Engineer: The target is a TRASH domain-containing protein from Sulfolobaceae, possibly just one domain of it: MQDPVCKMEVENTTPYRINYRGITYYFCSKGCLDEFKKNLTKYVSPADLNKKIDVKIVYCRPCKYMDRALNLARDILSYFEEVNVELVQGDRGILDIYVNDELVFSRYIEKRFPESEEILKSIGQKLQLARQS

The starting binder is an antibody Fv: VH: EVQLVESGGGLVQPGGSLRLSCAASGYTLSSYRMHWVRQAPGKGLEWVGYNFLSRGSTNYNEKFKGRFTISSDKSKNTAYLQMNSLRAEDTAVYYCSRFDSLIGFDYWGQGTLVTVSS VL: DIQMTQSPSSLSASVGDRVTITCRASQAISFFFAWYQQKPGKAPKLLIYSADTLQTGVPSRFSGSGSGTDFTLTISSLQPEDFATYYCQERKGRLFTFGQGTKVEIK

This is the structural model for those sequences.
Amino acid sequence: MQDPVCKMEVENTTPYRINYRGITYYFCSKGCLDEFKKNLTKYVSPADLNKKIDVKIVYCRPCKYMDRALNLARDILSYFEEVNVELVQGDRGILDIYVNDELVFSRYIEKRFPESEEILKSIGQKLQLARQS
Amino acid sequence: EVQLVESGGGLVQPGGSLRLSCAASGYTLSSYRMHWVRQAPGKGLEWVGYNFLSRGSTNYNEKFKGRFTISSDKSKNTAYLQMNSLRAEDTAVYYCSRFDSLIGFDYWGQGTLVTVSS
Amino acid sequence: DIQMTQSPSSLSASVGDRVTITCRASQAISFFFAWYQQKPGKAPKLLIYSADTLQTGVPSRFSGSGSGTDFTLTISSLQPEDFATYYCQERKGRLFTFGQGTKVEIK
């Protein structure tokens, strides 16, 4: 394994490691680990950044939308290993779904709940476009 | 252009082992799942499994678990199917195919024939 | 485990005929559903993905439909180059299954 800060070879047994967006990075020292955390974009490969899809599901906890949000997250993660999912508690009937910070579904706008299939299609299309660029 | 080329097929005795290769060109292998699909003579398509190199994940049709191992080598842009404890019913043309998460199996190799016979 | 059953297993048809092939899943599946065409000695070729979307370069006489457990491939006017074997394919999460195939033969 190569330390992304100093470029030295390190064993995967090093105590200095961090997982960032599903990728584990290994470091020779605490100093390199701390530098990586301080300057993520300097050391994370542009190809790895461009191939990641971040999905955020904002759901109303008091409205009991948690099971809906969890089921959607499960479906997304079952179909797309290249996707990270973040669940964020909200209120006032919200159910918003963002893909790479773009709002792709809102219960307020659509006046309904999302179907898993439409969200999965949107993610697949984003993945296809990202690979073409 | 995307191209997939299988190799390593041939005649093997029952109980033997064989490793198939799938050389990919025109794209980075780690960006997509690489699948293996087989077809016995005169029969239909049967999904074997995949490796997703960038995620370190592998998944198999339960039928082949324990006998078949799917792997990849990033430096050679090549996927592998290791087949152990081969049986006569494993005789088939073996295809590799790239899987796009929206589109599906969009590119296929030409196939390589494995014959398991005494 | 999901099992896919294509109907019919084979059919004979004439050029110009409307041909319908169905695929039934043993349980409800996602829209990640595809149809492939295979000619003898060749690798399969993708025709339809996401149940109803034509792959680039596939003639418009091919169409797909269906949801849940029942899916259909239709060839509106059969052409000489369409005599082949057709396979449906589904996925559920990370598991993939092909139908057994439908052979379309010249009458």

Where does it sit?

Analyst: Against a mostly helical surface that includes target Y79, E117, L120 and Q128, beside a loop carrying F80, E81 and E82. The heavy chain (HC) faces the two loop glutamates and the stretch from G124 to R131. The light chain (LC) surrounds Y79 and reaches E117, L120 and K121. Numbering is sequential along each chain, and residues without HC or LC belong to the target. All structures and binding effects here are computed, not measured.

Engineer: Should LC R94→H, in CDR-L3, count as a downgrade from the starting design?

Analyst: No, it is predicted to be essentially a lateral move. The arginine forms a salt bridge with E81 and a hydrogen bond to the L77 backbone; histidine instead makes a backbone-to-backbone bond with S78. HC R33 also loses its salt bridges, while LC F31 gains a backbone bond to E117. The contacts do not explain why the losses cost so little. The start remains the working design.

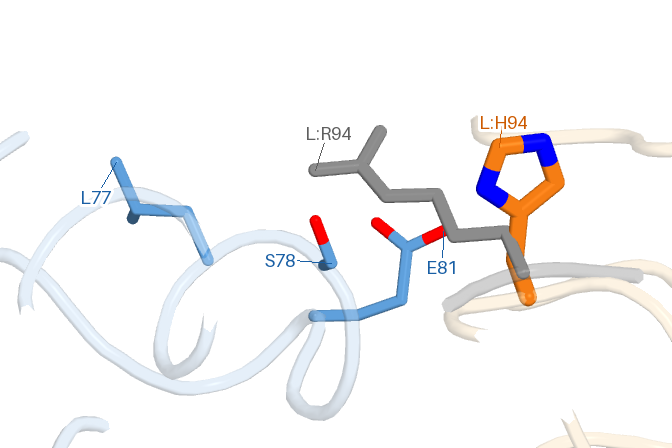
LC R94→H near target L77, S78 and E81, with the old side chain gray, the new one orange and target residues blue. In every panel, a dashed line is a polar contact in that particular model; the discussion ignores those that don't recur across predictions.

Engineer: Where does a candidate with HC L102→N and LC S30→V stand?

Analyst: Far behind in predicted binding, with no reliable placement on the target. HC L102, in CDR-H3, originally rests against G124 and Q125, and LC S30, in CDR-L1, hydrogen-bonds to Y79. One substitution makes a greasy side chain polar and the other removes a hydroxyl, but their effects cannot be separated.

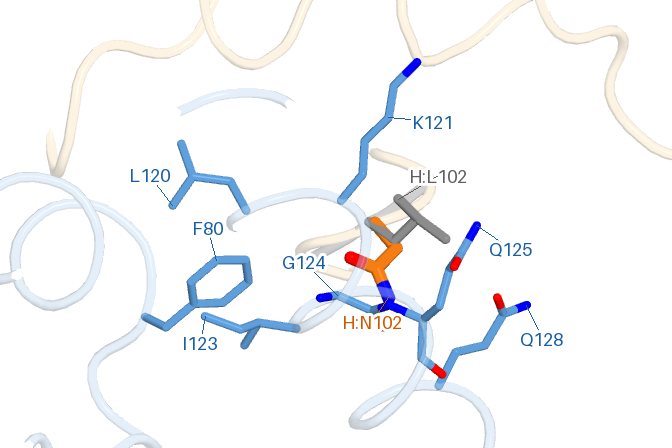
HC L102→N laid onto the earlier design's pose, near target residues including G124, Q125 and Q128.

Engineer: Which way does affinity move with HC F52→N?

Analyst: Downward, in the prediction. This CDR-H2 ring lies against E81 and E82. Asparagine offers a hydrogen bond to E81, but HC R33 and HC S101 both lose their hold on E82. The broad ring probably supports that polar network better than a small amide can, so phenylalanine stays.

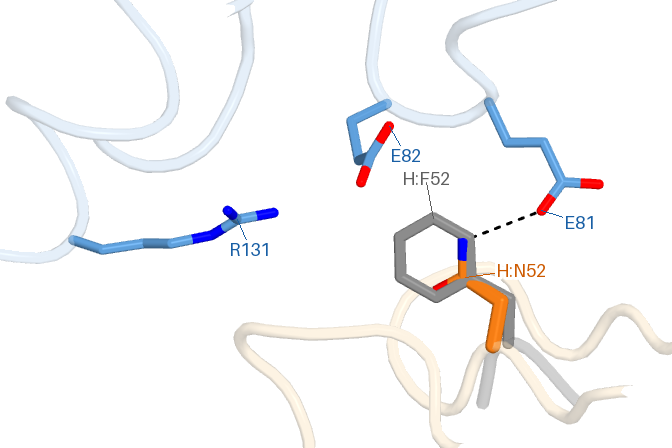
HC F52→N with target E81, E82 and R131.

Engineer: LC R91→L: keep or toss?

Analyst: Toss; predicted binding worsens sharply, and no dependable pose emerges. This CDR-L3 arginine lies along Y79 and hydrogen-bonds to its backbone. Leucine is greasy but shorter, and its side chain cannot donate that bond, which may be the critical loss.

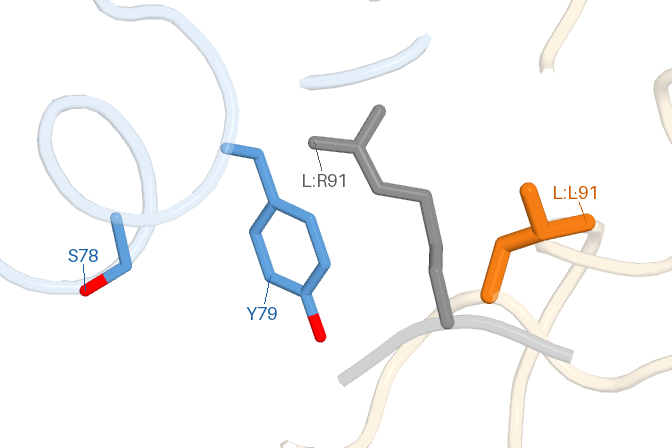
LC R91→L beside target S78 and Y79.

Engineer: Is HC S57→N with LC R91→G a downgrade?

Analyst: Yes, a large predicted downgrade, again without a trustworthy pose. HC S57, in CDR-H2, normally hydrogen-bonds to E81, and glycine removes the whole LC side chain that meets Y79. Given the leucine result, losing the arginine could be enough, but this pair cannot tell us what HC N57 does alone.

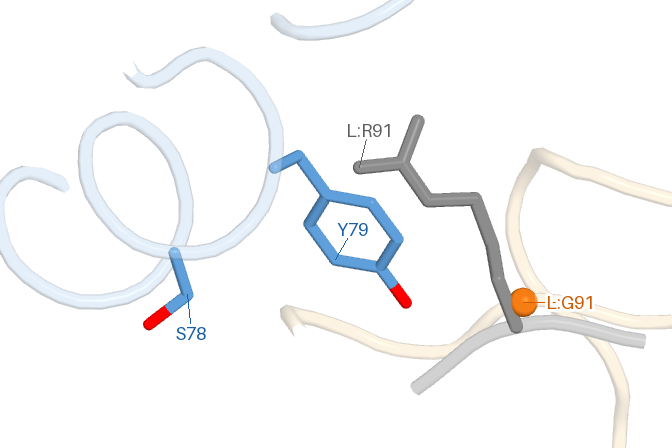
LC R91→G beside target S78 and Y79.

Engineer: How does LC I29→Y compare with the working design?

Analyst: It comes out ahead in predicted binding. The CDR-L1 isoleucine only grazes E117. Tyrosine reaches Y79, E117 and L120 with its ring and hydrogen-bonds to D75, so it seems to suit a patch that is greasy with an acidic edge. LC S30 and LC F31 also gain backbone bonds to E117, although LC S30 loses its bond to Y79 and HC L102 leaves G124 and Q125. This becomes the working design.

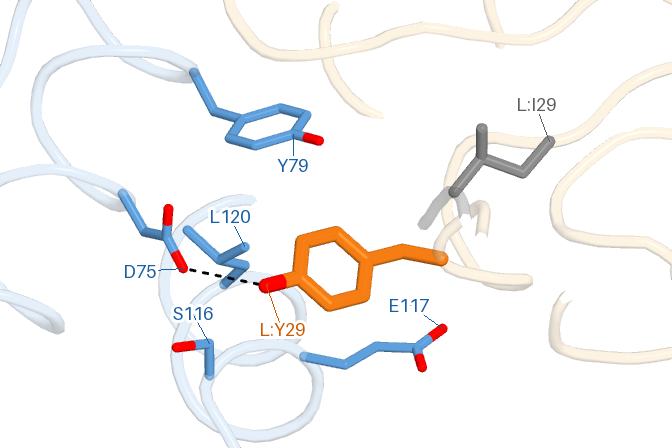
LC I29→Y, with the old binder laid onto the new pose, among target D75, Y79, S116, E117 and L120.

Engineer: What direction does affinity take with LC G93→D?

Analyst: The computed affinity falls. The CDR-L3 glycine makes a backbone hydrogen bond to Y79. Aspartate preserves it and touches S78, but HC Y50 no longer presses against E81. Extra bulk or negative charge may be awkward beside this already acidic site. Glycine stays.

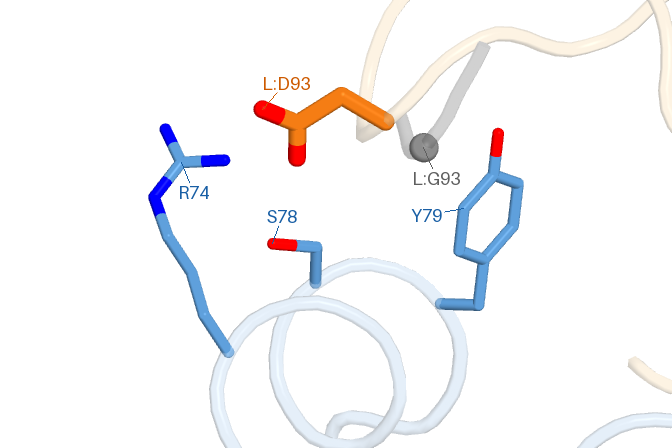
LC G93→D near target R74, S78 and Y79.

Engineer: Keep or toss LC R91→D?

Analyst: Toss; binding is predicted to be far weaker, and the complex cannot be placed with confidence. Aspartate reverses the charge and lacks the arginine's reach and hydrogen-bond donors. Since neutral leucine also fares badly, the likelier common cause is losing the long side chain's grip on Y79.

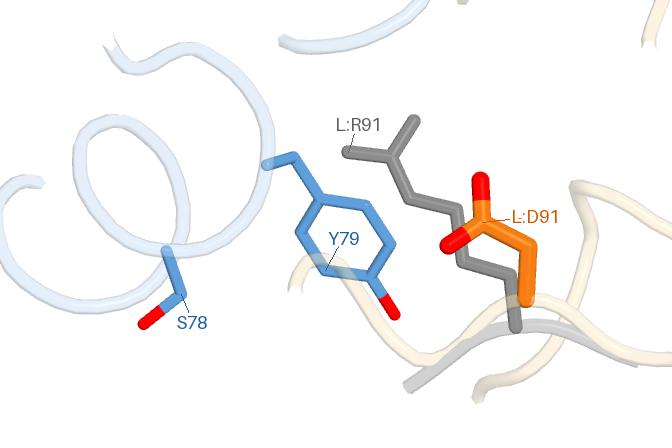
LC R91→D laid onto the earlier design's pose, beside target S78 and Y79.

Engineer: Would LC Y29→I with LC G93→L be a downgrade?

Analyst: Yes, a predicted downgrade. Restoring isoleucine gives up the tyrosine's contacts with D75, Y79, E117 and L120, and the neighboring backbone bonds to E117 go too. LC L93 merely brushes S78 and Y79, without glycine's backbone bond. HC L102 returns to G124 and Q125, but the pair is still set aside. The reversion alone could explain the drop, so leucine's share is unknown.

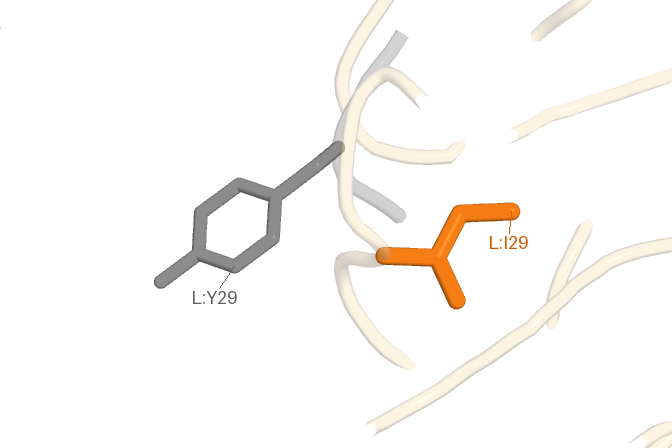
LC Y29→I, with the old binder laid onto the new pose and no target residue close enough to be drawn.

Engineer: Where does LC G93→S stand?

Analyst: About level with the working design in the prediction. Serine retains the backbone bond to Y79 and adds a hydrogen bond to the S78 backbone, as does LC R94. Those bring no clear advantage, so glycine stays. Set beside aspartate, this suggests that the position tolerates a small, neutral side chain.

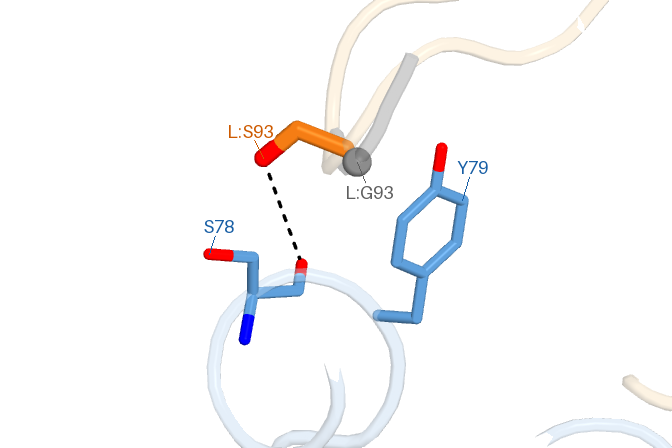
LC G93→S beside target S78 and Y79.

Engineer: Which way does HC L102→W move affinity?

Analyst: Essentially nowhere; the modelled affinity stays put. Leucine now leans on Q128, whereas tryptophan spreads over K121, G124, Q125 and Q128. The contacts do not explain why that wider coverage earns nothing, though this largely polar helix face may offer a big ring little reward. Leucine is retained.

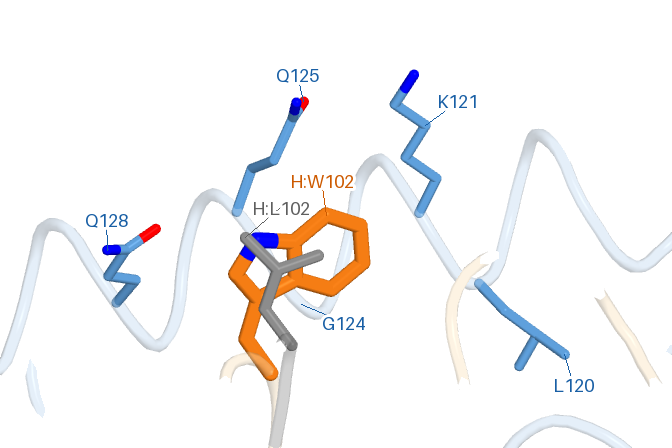
HC L102→W near target L120, K121, G124, Q125 and Q128.

Engineer: LC F31→L: keep or toss?

Analyst: Keep; predicted binding improves, giving a new working design. In the previous one, this CDR-L1 phenylalanine touches E117 and K121 and makes a backbone bond to E117. Leucine preserves all that and also meets L120. A smaller, branched side chain plausibly nestles against the helix better than a flat ring.

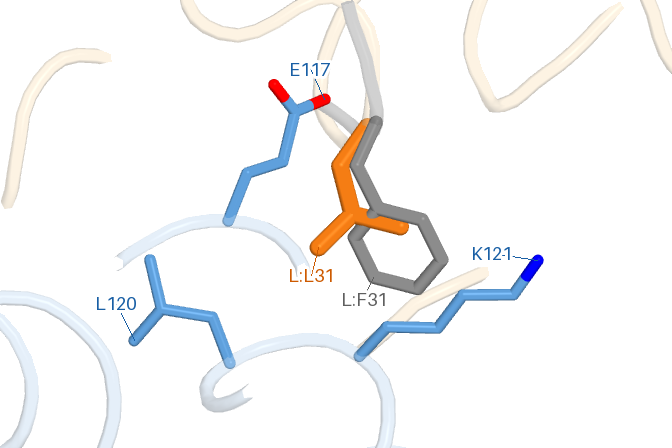
LC F31→L against target E117, L120 and K121.

Engineer: Should we call HC Y32→W a downgrade?

Analyst: No, the prediction makes it roughly a sideways step. In CDR-H1, both tyrosine and tryptophan lie against R131. Aromatic rings generally pair well with arginine, and the larger one finds no new partner. Tyrosine stays.

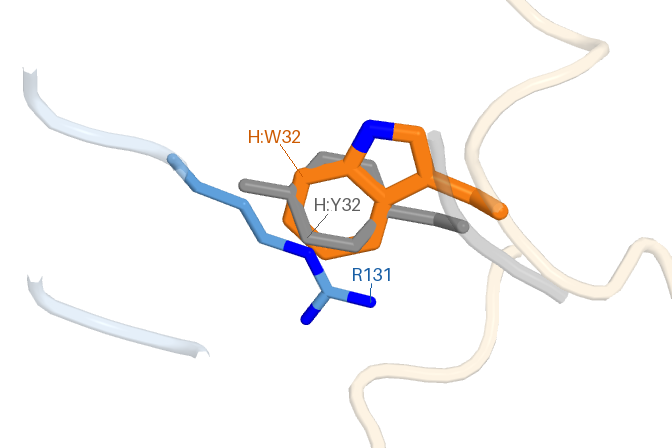
HC Y32→W beside target R131.

Engineer: Where does HC F99→L with HC I103→K stand?

Analyst: Ahead in predicted binding, so both are carried forward. Neither CDR-H3 position does much directly: HC 99 has no consistent target contact before or after, and HC 103 only skims Q128 either way. Their neighbors change instead. HC D100 settles against Q128, and HC S101 leaves F80 to touch L127 and hydrogen-bond to the G124 backbone. The loop may be seated better, but neither substitution can be credited alone.

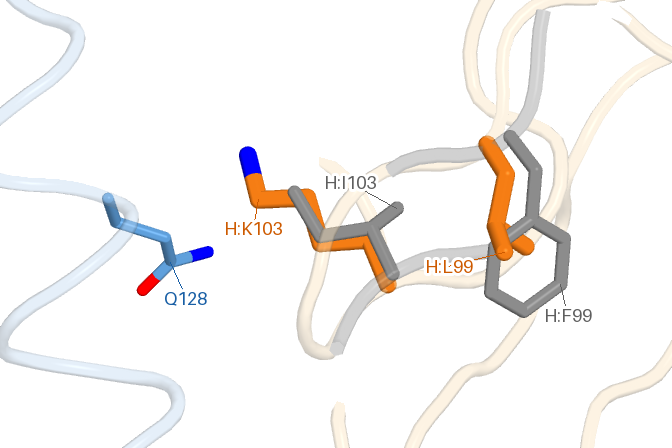
HC I103→K and HC F99→L, shown with target Q128.

Engineer: Which design is best overall?

Analyst: The one combining LC I29→Y, LC F31→L, HC F99→L and HC I103→K. It is predicted to bind far better than the start, with a confidently modelled interface. Its sequence is: VH: EVQLVESGGGLVQPGGSLRLSCAASGYTLSSYRMHWVRQAPGKGLEWVGYNFLSRGSTNYNEKFKGRFTISSDKSKNTAYLQMNSLRAEDTAVYYCSRLDSLKGFDYWGQGTLVTVSS VL: DIQMTQSPSSLSASVGDRVTITCRASQAYSLFFAWYQQKPGKAPKLLIYSADTLQTGVPSRFSGSGSGTDFTLTISSLQPEDFATYYCQERKGRLFTFGQGTKVEIK

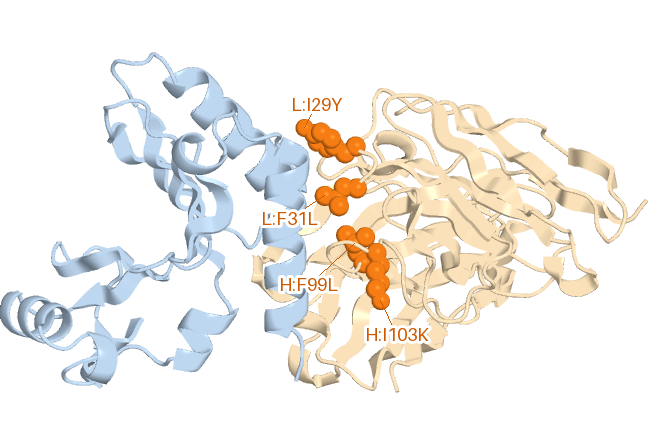
The whole final complex, with the target pale blue, the binder pale orange and side chains that differ from the start as orange spheres.

Engineer: What does this target want from a binder?

Analyst: The predictions favor a firm hold around Y79 and L120. That means arginine at LC 91 to reach the Y79 backbone, tyrosine at LC 29 to cover both residues and bond to D75, and leucine at LC 31 against the E117 to K121 stretch. LC F32 also contacts this patch, though it is untested. LC 93 is best kept small and neutral.

Around E81 and E82, they favor the ring of HC F52 amid hydrogen-bond donors and positive charges, although the LC R94 salt bridge appears dispensable. Along G124 to Q128, they favor the CDR-H3 that carries HC L99 and HC K103 together.

They argue against replacing LC R91, shrinking HC F52 to asparagine, putting aspartate at LC 93, or combining HC N102 with LC V30. Enlarging HC 32 or HC 102 to tryptophan brings no clear predicted gain.